Side-chain replacements in a minibinder against a DUF1569 protein

The target was a DUF1569 domain-containing protein from Bacteroidota, and the sequence used may be one domain of it. The binder was a 77-residue minibinder whose interface lay mainly along two helices.

Target sequence: MTSMFNPVHADNIISRIRSLTPEHEALWGKMNGYQMLKHCTLCEDMLLGHLKIKRVFIGRIIGKMILKKALEEGRPFGKNSPTAPLFETTSQSGNFEEQRNEWLGRISQYEAFSNNDFVHPFFGKMNREQVGLFAYKHADHHLRQFGV

Starting binder sequence: QMSREEFEEFVEFLGELLEYAQERLKKEFRRKLDEARDEGDEEAMMEAREEYNENKEQLFRQFLEIFNAKVDDFRRR

Computed backbone of the complex, before any changes:
Amino acid sequence: MTSMFNPVHADNIISRIRSLTPEHEALWGKMNGYQMLKHCTLCEDMLLGHLKIKRVFIGRIIGKMILKKALEEGRPFGKNSPTAPLFETTSQSGNFEEQRNEWLGRISQYEAFSNNDFVHPFFGKMNREQVGLFAYKHADHHLRQFGV
Amino acid sequence: QMSREEFEEFVEFLGELLEYAQERLKKEFRRKLDEARDEGDEEAMMEAREEYNENKEQLFRQFLEIFNAKVDDFRRR
Repeated sequence: MTSMFNPVHADNIISRIRSLTPEHEALWGKMNGYQMLKHCTLCEDMLLGHLKIKRVFIGRIIGKMILKKALEEGRPFGKNSPTAPLFETTSQSGNFEEQRNEWLGRISQYEAFSNNDFVHPFFGKMNREQVGLFAYKHADHHLRQFGV
Repeated sequence: QMSREEFEEFVEFLGELLEYAQERLKKEFRRKLDEARDEGDEEAMMEAREEYNENKEQLFRQFLEIFNAKVDDFRRR
């Protein structure tokens, strides 16, 4: 089972993050490389418990159903997720190398994961297994978005 | 970026999600209304109706926001 808690899978994600350069461009969507790095770093912060985000209204209604579909085994996240427009970043520009290193540092924190009562702002409550799978799929999705 | 077929599939899926969400709101409204009615609480009944109307409006706005963002994405290809 794919999970950010599996060292082999985390190492795959780490090597792909390290291969990113400012010249990589999105194959879909509107983010540039820095924005993607920042978005992913904030997502890890949310899962790890460093960042709290309030629940989104529509997620209270359909979030569990969408999470179930998103975590179906053997599927990467789709390009056309109905939640993508709600969570797109409008973050500022910044230092690409520094932001990439921040994301790498966050990935390393999953081996000591302790945010066991995590509630996703859209999807709702997630158990440890769901967190591990979601974290991997989310990182994989955005790495594929940038061709790595 | 997005093909016409992909866009049409998204719109169909979004419609199914809207129907599901509307039914969930209706069920919660009925539950609250029944509880208030069983207790004879006229104020709670009025609050349940107001909340349901507000939630329906909020639901539609968020679905429209999702739809419009996807329309914009489709048009940019």

The site on the target comprised a hydrophobic helical stretch (Phe57, Ile58, Ile61, Ile62, Met65 and Ile66), the preceding Val56, and a loop running through Asn80, Ser81 and Pro82. All structures were predicted, and the binding outcomes were computed from their interfaces rather than measured. Every replacement was made in the binder, and each mutant was built on and compared with the running best, initially the starting design.

The first mutant combined F10Y and Y20L in the first helix with N55D and I66F in the second. The original residues touched, respectively, target Pro82, Ile62 and Met65, Phe57, and Leu86. The mutant was predicted to bind far more tightly and became the running best. Binder Leu20 and Asp55 kept their predecessors' partners, Phe66 met target Pro85, and Tyr10 grazed target Asn80 and Pro85. The pose shifted, bringing binder Phe13 against target Asn80 and Ser81 and binder Leu17 against target Ile62. A better overall fit was plausible, but no single replacement could be credited.

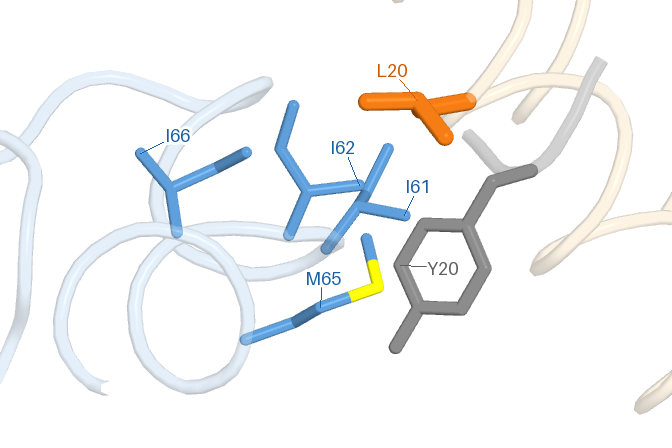
Y20L is shown near target Ile61, Ile62, Met65 and Ile66, with the old side chain in gray, the new one in orange and the target residues in blue. In every panel, a dashed line is a polar contact in that particular model; the description keeps to bonds found in a majority of the models.

Y10V replaced the tyrosine that lightly touched target Asn80 and Pro85. Next to the running best, this mutant was predicted to bind worse and was set aside. Valine retained only a slight contact with target Asn80, suggesting that a short, branched side chain covered this loop less well than tyrosine.

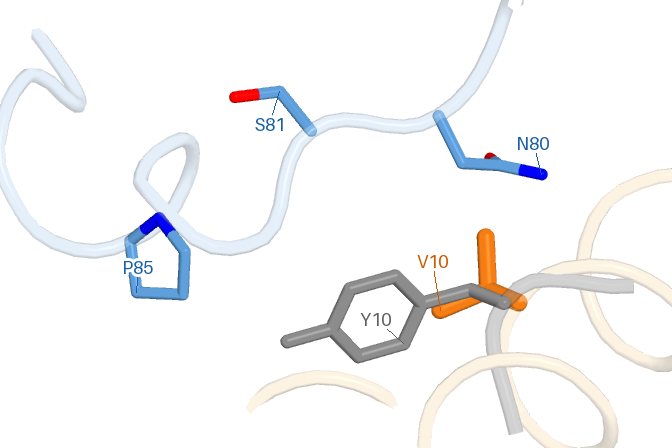
Y10V is shown with target Asn80, Ser81 and Pro85.

The next mutant carried E6R, E9Y, Y10F and L59V. In the first helix, Glu6 had grazed target Gly29, Glu9 target Asn80, and Tyr10 target Asn80 and Pro85, while Leu59 in the second lay against target Phe57 and Ile58. The computed call was a large loss, and the running best stood. No reliable placement of the binder emerged, so the cause could not be traced among the lost acids, the lost hydroxyl and the shortened hydrophobic side chain.

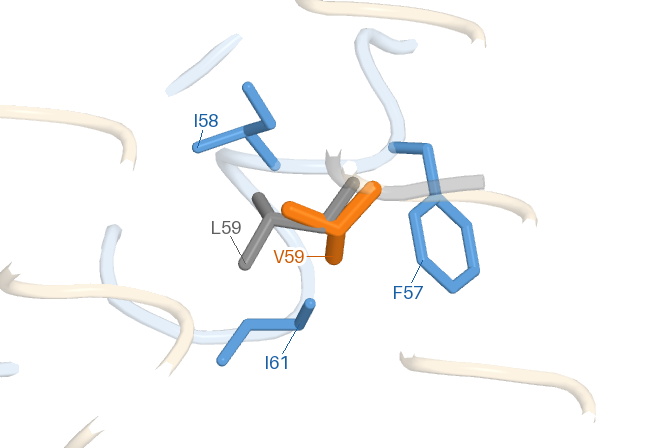
L59V is shown with target Phe57, Ile58 and Ile61.

L20Y, A21I, Q62M and K70H were made together. Binder Leu20 had contacted target Ile62 and Met65, Ala21 target Ile58 and Ile61, and Lys70 had formed a salt bridge with target Glu88. Binder Gln62 lay against target Val56, Phe57 and Ile58 and hydrogen-bonded to the backbone of the last two. The set seemed to hurt predicted binding severely and was dropped. The arrangement of the complex was uncertain. Methionine could not reproduce the glutamine's hydrogen bonds, although crowding at positions 20 and 21 or loss of the salt bridge could also have contributed.

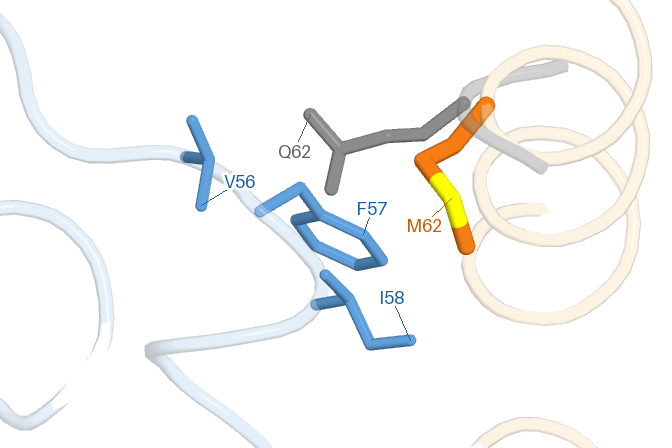
Q62M is shown on the earlier design's pose with target Val56, Phe57 and Ile58.

Another mutant combined S3A, R24Q, D55I and D73E. Binder Arg24 had touched target Ile61 and hydrogen-bonded to its backbone, Asp55 had rested on target Phe57, and Ser3 and Asp73 had no stable partners. The modelled complex was far weaker than that of the running best, which was retained. Gln24 only skimmed the target helix, Ile55 still met target Phe57, and Glu73 lay near the like-charged target Glu88. Binder Leu25 also lost target Ile61, and Leu59 lost target Phe57. The missing hydrogen bond and thinner packing were plausible causes.

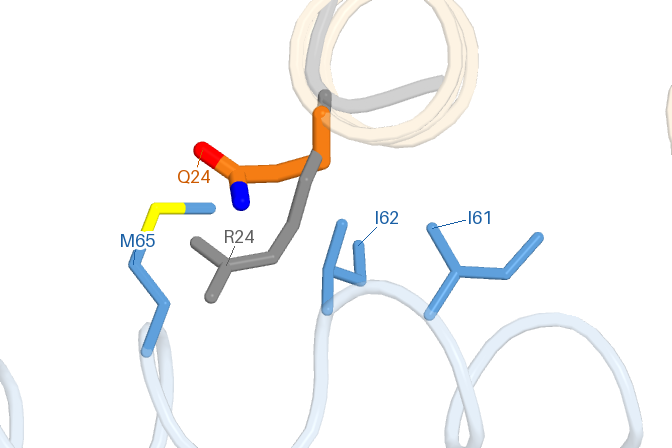
R24Q is shown with target Ile61, Ile62 and Met65.

R24L changed only the arginine that touched target Ile61 and bonded to its backbone. Relative to the running best, the mutant was expected to bind worse and was not kept. Leucine contacted target Ile61, Ile62 and Met65, and binder Glu6 gained a salt bridge with target Lys30. These additions apparently did not make up for the lost backbone hydrogen bond, even on so hydrophobic a surface.

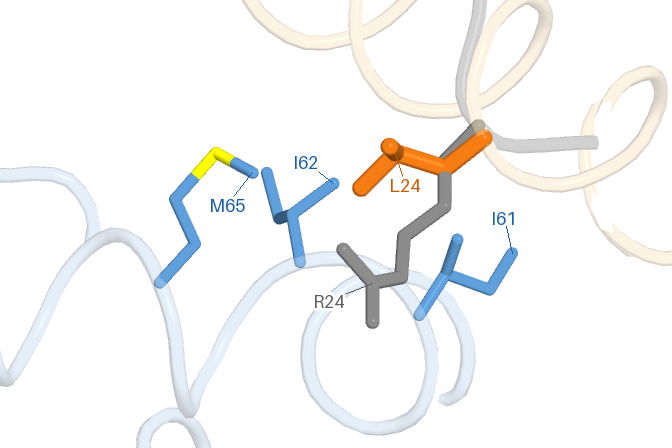
R24L is shown with target Ile61, Ile62 and Met65.

S3A, L18R, L59E and R77N followed. Binder Leu18 had brushed target Ile58 and Leu59 had lain against target Phe57 and Ile58, whereas Ser3 and Arg77, near the chain ends, had no lasting contacts. The predicted result was a loss, leaving the running best unchanged. Arg18 found no steady partner and Glu59 only grazed target Phe57. Binder Ala21 lost its contact with target Ile58, and Gln62 its hydrogen bond to that residue. Charges probably suited this nonpolar patch poorly, and new contacts around target Gly29 and Lys30 did not appear to compensate.

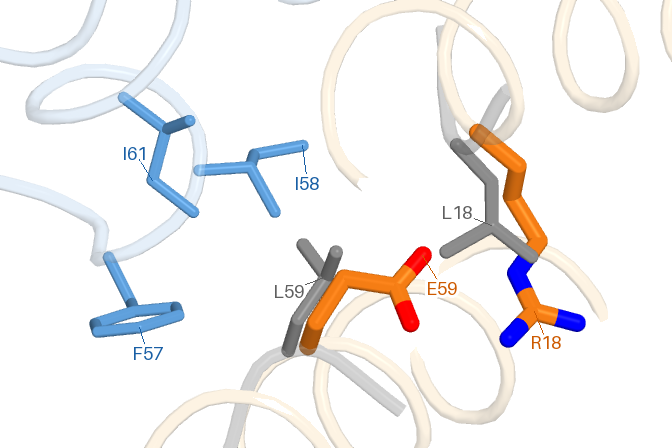
L59E and L18R are shown with target Phe57, Ile58 and Ile61.

Q1I and Q62R replaced the terminal glutamine that grazed target Lys30 and the second-helix glutamine that bonded to the backbone of target Phe57 and Ile58. The pair appeared to harm predicted binding greatly and was discarded. The binder could not be placed with confidence. The target residues at the start of a helix typically expose backbone NH groups, and arginine cannot accept hydrogen bonds from them. Q62R was therefore the likelier cause, though it was not isolated.

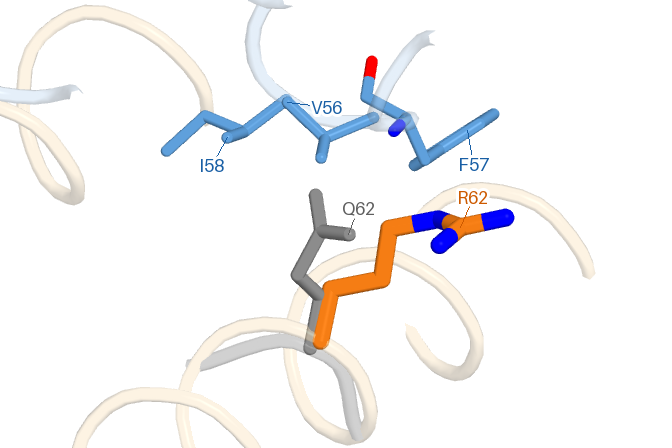
Q62R is shown on the earlier design's pose with target Val56, Phe57 and Ile58.

Q62E altered the same glutamine, which sat against target Val56, Phe57 and Ile58. The complex was predicted to be tighter, and this mutant became the running best. Glutamate kept the hydrogen bonds to the backbone of target Phe57 and Ile58, and binder Leu59 gained contact with target Ile61. A carboxylate with the reach of glutamine probably capped the target helix better, since a negative charge complements the partial positive charge at a helix's amino end.

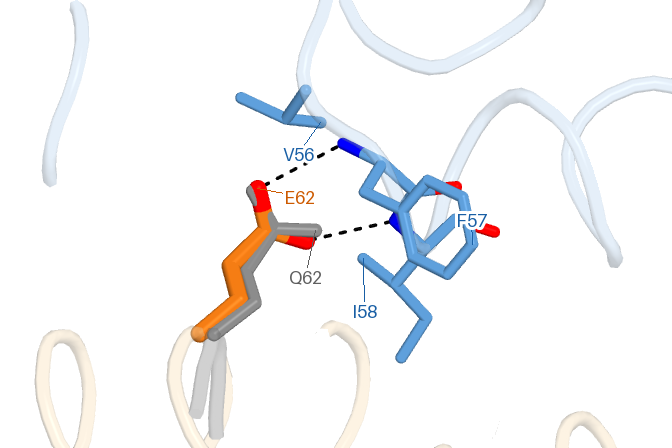
Q62E is shown with target Val56, Phe57 and Ile58.

The next set was F13Y, L59M, D73N and R76N. Binder Phe13 had covered target Asn80, Ser81 and Pro82, and Leu59 had contacted target Phe57, Ile58 and Ile61. In this model Asp73 formed a salt bridge with target Lys30 while lying near target Glu88, and Arg76 had no stable partner. The mutant was predicted to bind far worse than the running best and was dropped. Tyr13 kept the loop contacts, but Met59 reached only target Phe57, Asn73 lost the salt bridge, and binder Ala21 lost target Ile58. Poorer packing against the target isoleucines was one possible explanation.

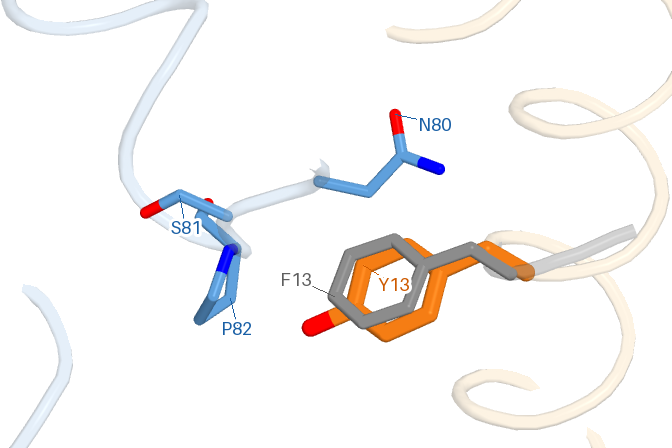
F13Y is shown with target Asn80, Ser81 and Pro82.

Q1S, E6D, R24V and E28R were then combined. Binder Gln1 and Glu6 had lightly touched target Lys30 and Gly29, respectively, Arg24 had bonded to the backbone of target Ile61, and Glu28 had no steady contact. The computed call was a gain, and all four were carried forward. Val24 lay against target Ile61, while Arg28, one helical turn along, took over the backbone hydrogen bond. Ser1 still grazed target Lys30, and Asp6 had no stable partner. Preserving the bond may explain why this mutant fared differently from R24L, although the replacements were not tested separately.

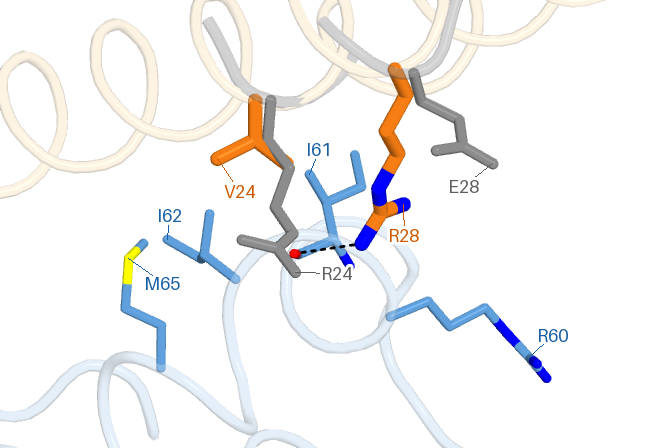
R24V and E28R are shown with target Arg60, Ile61, Ile62 and Met65.

Y10V, R28F, D55M and L59Y made up the next mutant. Binder Tyr10 had contacted target Asn80, Arg28 the backbone of target Ile61, Asp55 target Phe57, and Leu59 target Phe57, Ile58 and Ile61. The combination seemed to damage predicted binding heavily and was not adopted. No dependable pose was obtained. Y10V had already been unfavorable alone, phenylalanine could not supply the arginine's hydrogen bond, and tyrosine may have been too bulky at position 59.

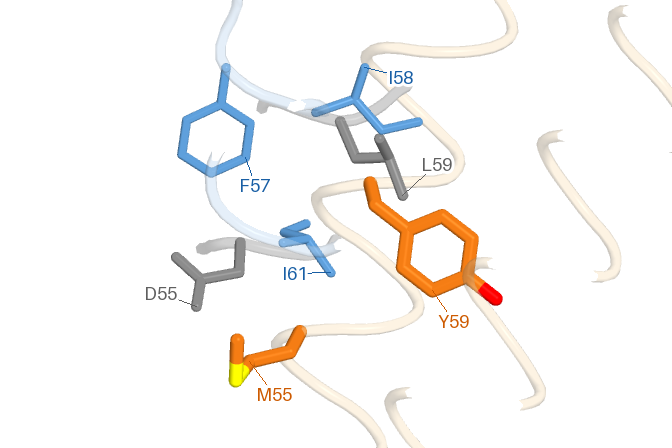
L59Y and D55M are shown with target Phe57, Ile58 and Ile61.

S3W and E62K replaced a serine with no stable contact and the glutamate bonded to the backbone of target Phe57 and Ile58. The complex was predicted to be much less tight, and the running best stood. The binder's position was unresolved. Reversing the charge at the start of the target helix was the more likely cause, consistent with the mutant containing Q62R, but an effect of the tryptophan could not be excluded.

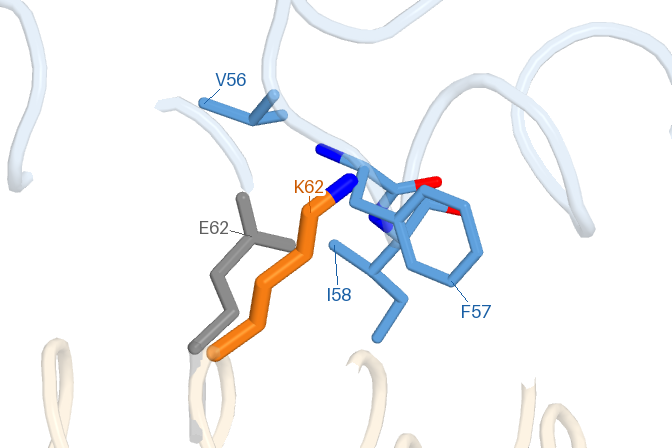
E62K is shown on the earlier design's pose with target Val56, Phe57 and Ile58.

L17R, L18A, A21M and E62T were introduced together. Binder Leu17 had touched target Ile62 and Pro82, Leu18 had grazed target Ile58, Ala21 had sat against target Ile58 and Ile61, and Glu62 had bonded to the start of the target helix. Compared with the running best, the mutant was expected to bind far worse and was set aside. No trustworthy arrangement was found. A charge among hydrophobic residues, added bulk at position 21 or the short reach of threonine could each have been responsible.

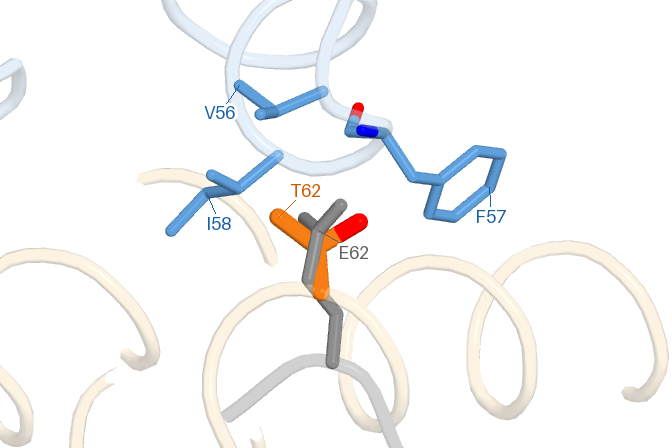
E62T is shown on the earlier design's pose with target Val56, Phe57 and Ile58.

A further mutant carried S3Y, F13Y, E62D and F66E. Binder Ser3 had no steady partner, Phe13 had covered target Asn80 to Pro82, Glu62 had bonded to the backbone of target Phe57 and Ile58, and Phe66 had contacted target Val56 and Pro85. The prediction was a large loss, and none was kept. Tyr3 reached target Lys30 and Tyr13 kept the loop contacts, but Asp62 lost the hydrogen bonds, Glu66 only brushed target Pro85, and binder Leu17 left target Pro82. Aspartate appeared too short to cap the helix despite having the same charge as glutamate.

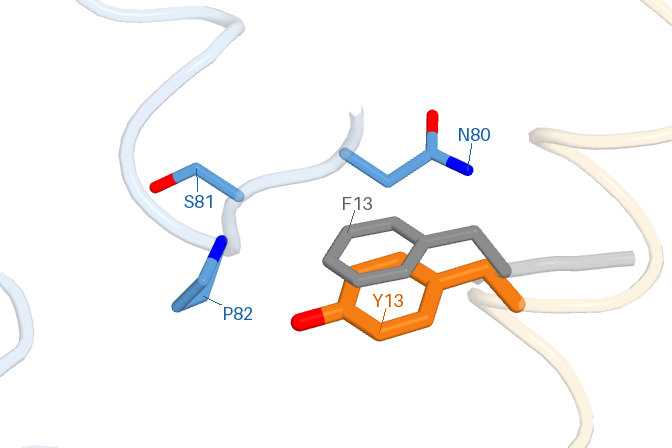
F13Y is shown with target Asn80, Ser81 and Pro82.

E62D and F66A shortened the glutamate at the target Phe57 and Ile58 backbone and removed the ring lying against target Val56 and Pro85. The pair appeared to weaken predicted binding sharply and was discarded. The model gave no reliable placement. Polar and hydrophobic contacts on adjacent turns of the second helix were probably lost together.

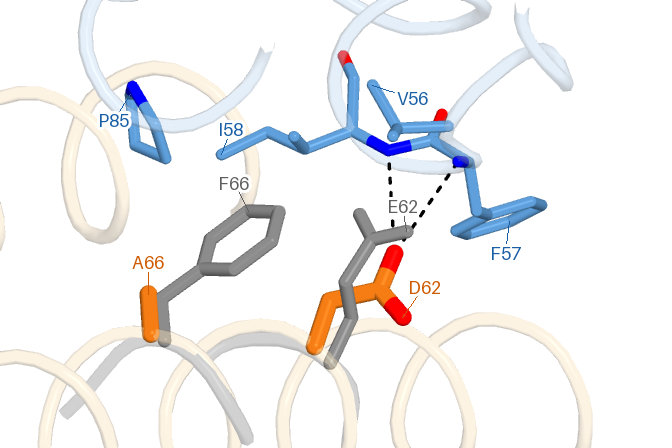
E62D and F66A are shown with target Val56, Phe57, Ile58 and Pro85.

F66E and D73L replaced that same phenylalanine, which touched target Val56 and Pro85, and an aspartate near target Glu88. The modelled complex was less tight than that of the running best, which was retained. Glu66 only grazed target Pro85, Leu73 found no partner, and binder Leu17 lost target Pro82. The loss of aromatic packing probably outweighed any relief of charge repulsion. The drop was smaller than in the earlier F66E mutant that also carried E62D, consistent with a role for Glu62.

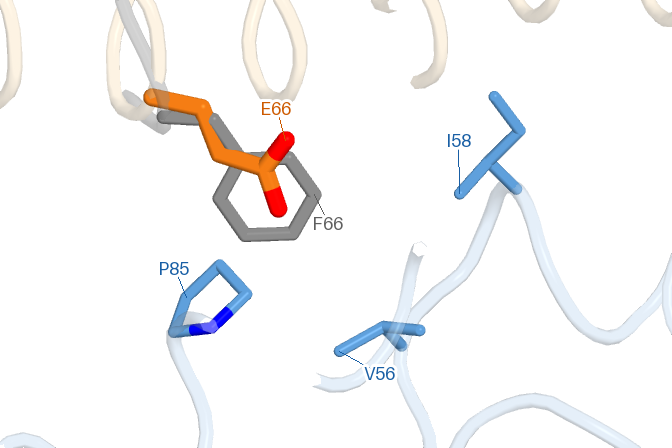
F66E is shown with target Val56, Ile58 and Pro85.

D73E lengthened the acidic side chain near target Glu88. Next to the running best, the mutant was predicted to bind about equally well and was not carried forward. Glutamate remained near the same like charge, suggesting that the length of the acid mattered little here.

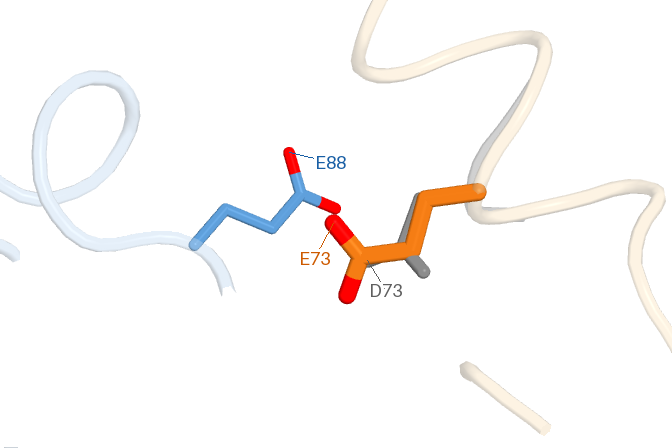
D73E is shown with target Glu88.

F13N and Q58R replaced the first-helix phenylalanine covering target Asn80, Ser81 and Pro82 and a second-helix glutamine resting on target Phe57. The computed call was a gain, and the mutant became the running best. Asn13 hydrogen-bonded to the backbone of target Lys79 and Asn80 while still touching target Pro82, and Arg58 stayed against target Phe57. Binder Asp6 and Glu9 gained hydrogen bonds to target Asn80, although binder Phe66 lost target Pro85. The small amide probably matched the loop's exposed backbone better than a ring, but its effect was not separated from that of Q58R.

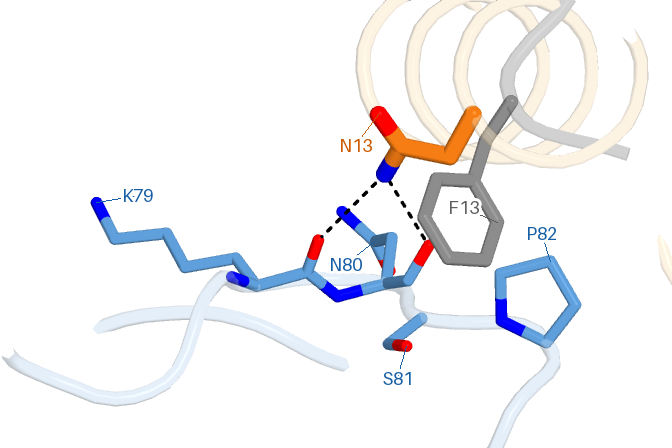
F13N is shown with target Lys79, Asn80, Ser81 and Pro82.

This last mutant was the best design overall. It had a confidently modelled interface and was predicted to bind far better than the start, from which it differed by Q1S, E6D, F10Y, F13N, Y20L, R24V, E28R, N55D, Q58R, Q62E and I66F.

Final binder sequence: SMSREDFEEYVENLGELLELAQEVLKKRFRRKLDEARDEGDEEAMMEAREEYNEDKERLFREFLEFFNAKVDDFRRR

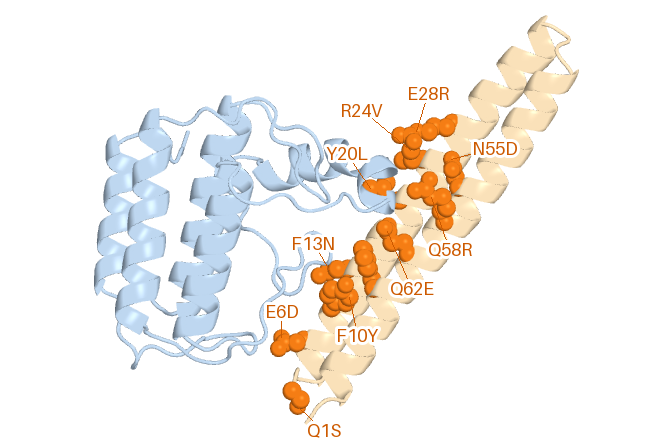
The whole final complex is shown with the target in pale blue, the binder in pale orange and the side chains that differ from the start as orange spheres.

The predictions favored a hydrophobic center with hydrogen bonds to the target backbone around it. Binder Leu17, Leu20, Ala21, Val24, Leu25 and Leu59 covered the nonpolar face of the target helix, and Phe66 met target Val56. At its edges, the models favored glutamate at binder position 62 for the backbone of target Phe57 and Ile58, and an arginine able to reach the backbone of target Ile61, finally from position 28. The target loop from Lys79 to Pro82 was best matched by tyrosine at binder position 10 and polar side chains at 6, 9 and 13. Only the preferences for Glu62 over glutamine, Tyr10 over valine and Arg24 over leucine (before Arg28 was present) rested on single replacements. Mostly on the evidence of combined ones, the predictions argued against shorter, nonpolar or positive side chains at binder position 62, charges at 17, 59 or 66, added bulk at 21, and giving up the hydrogen bond to target Ile61.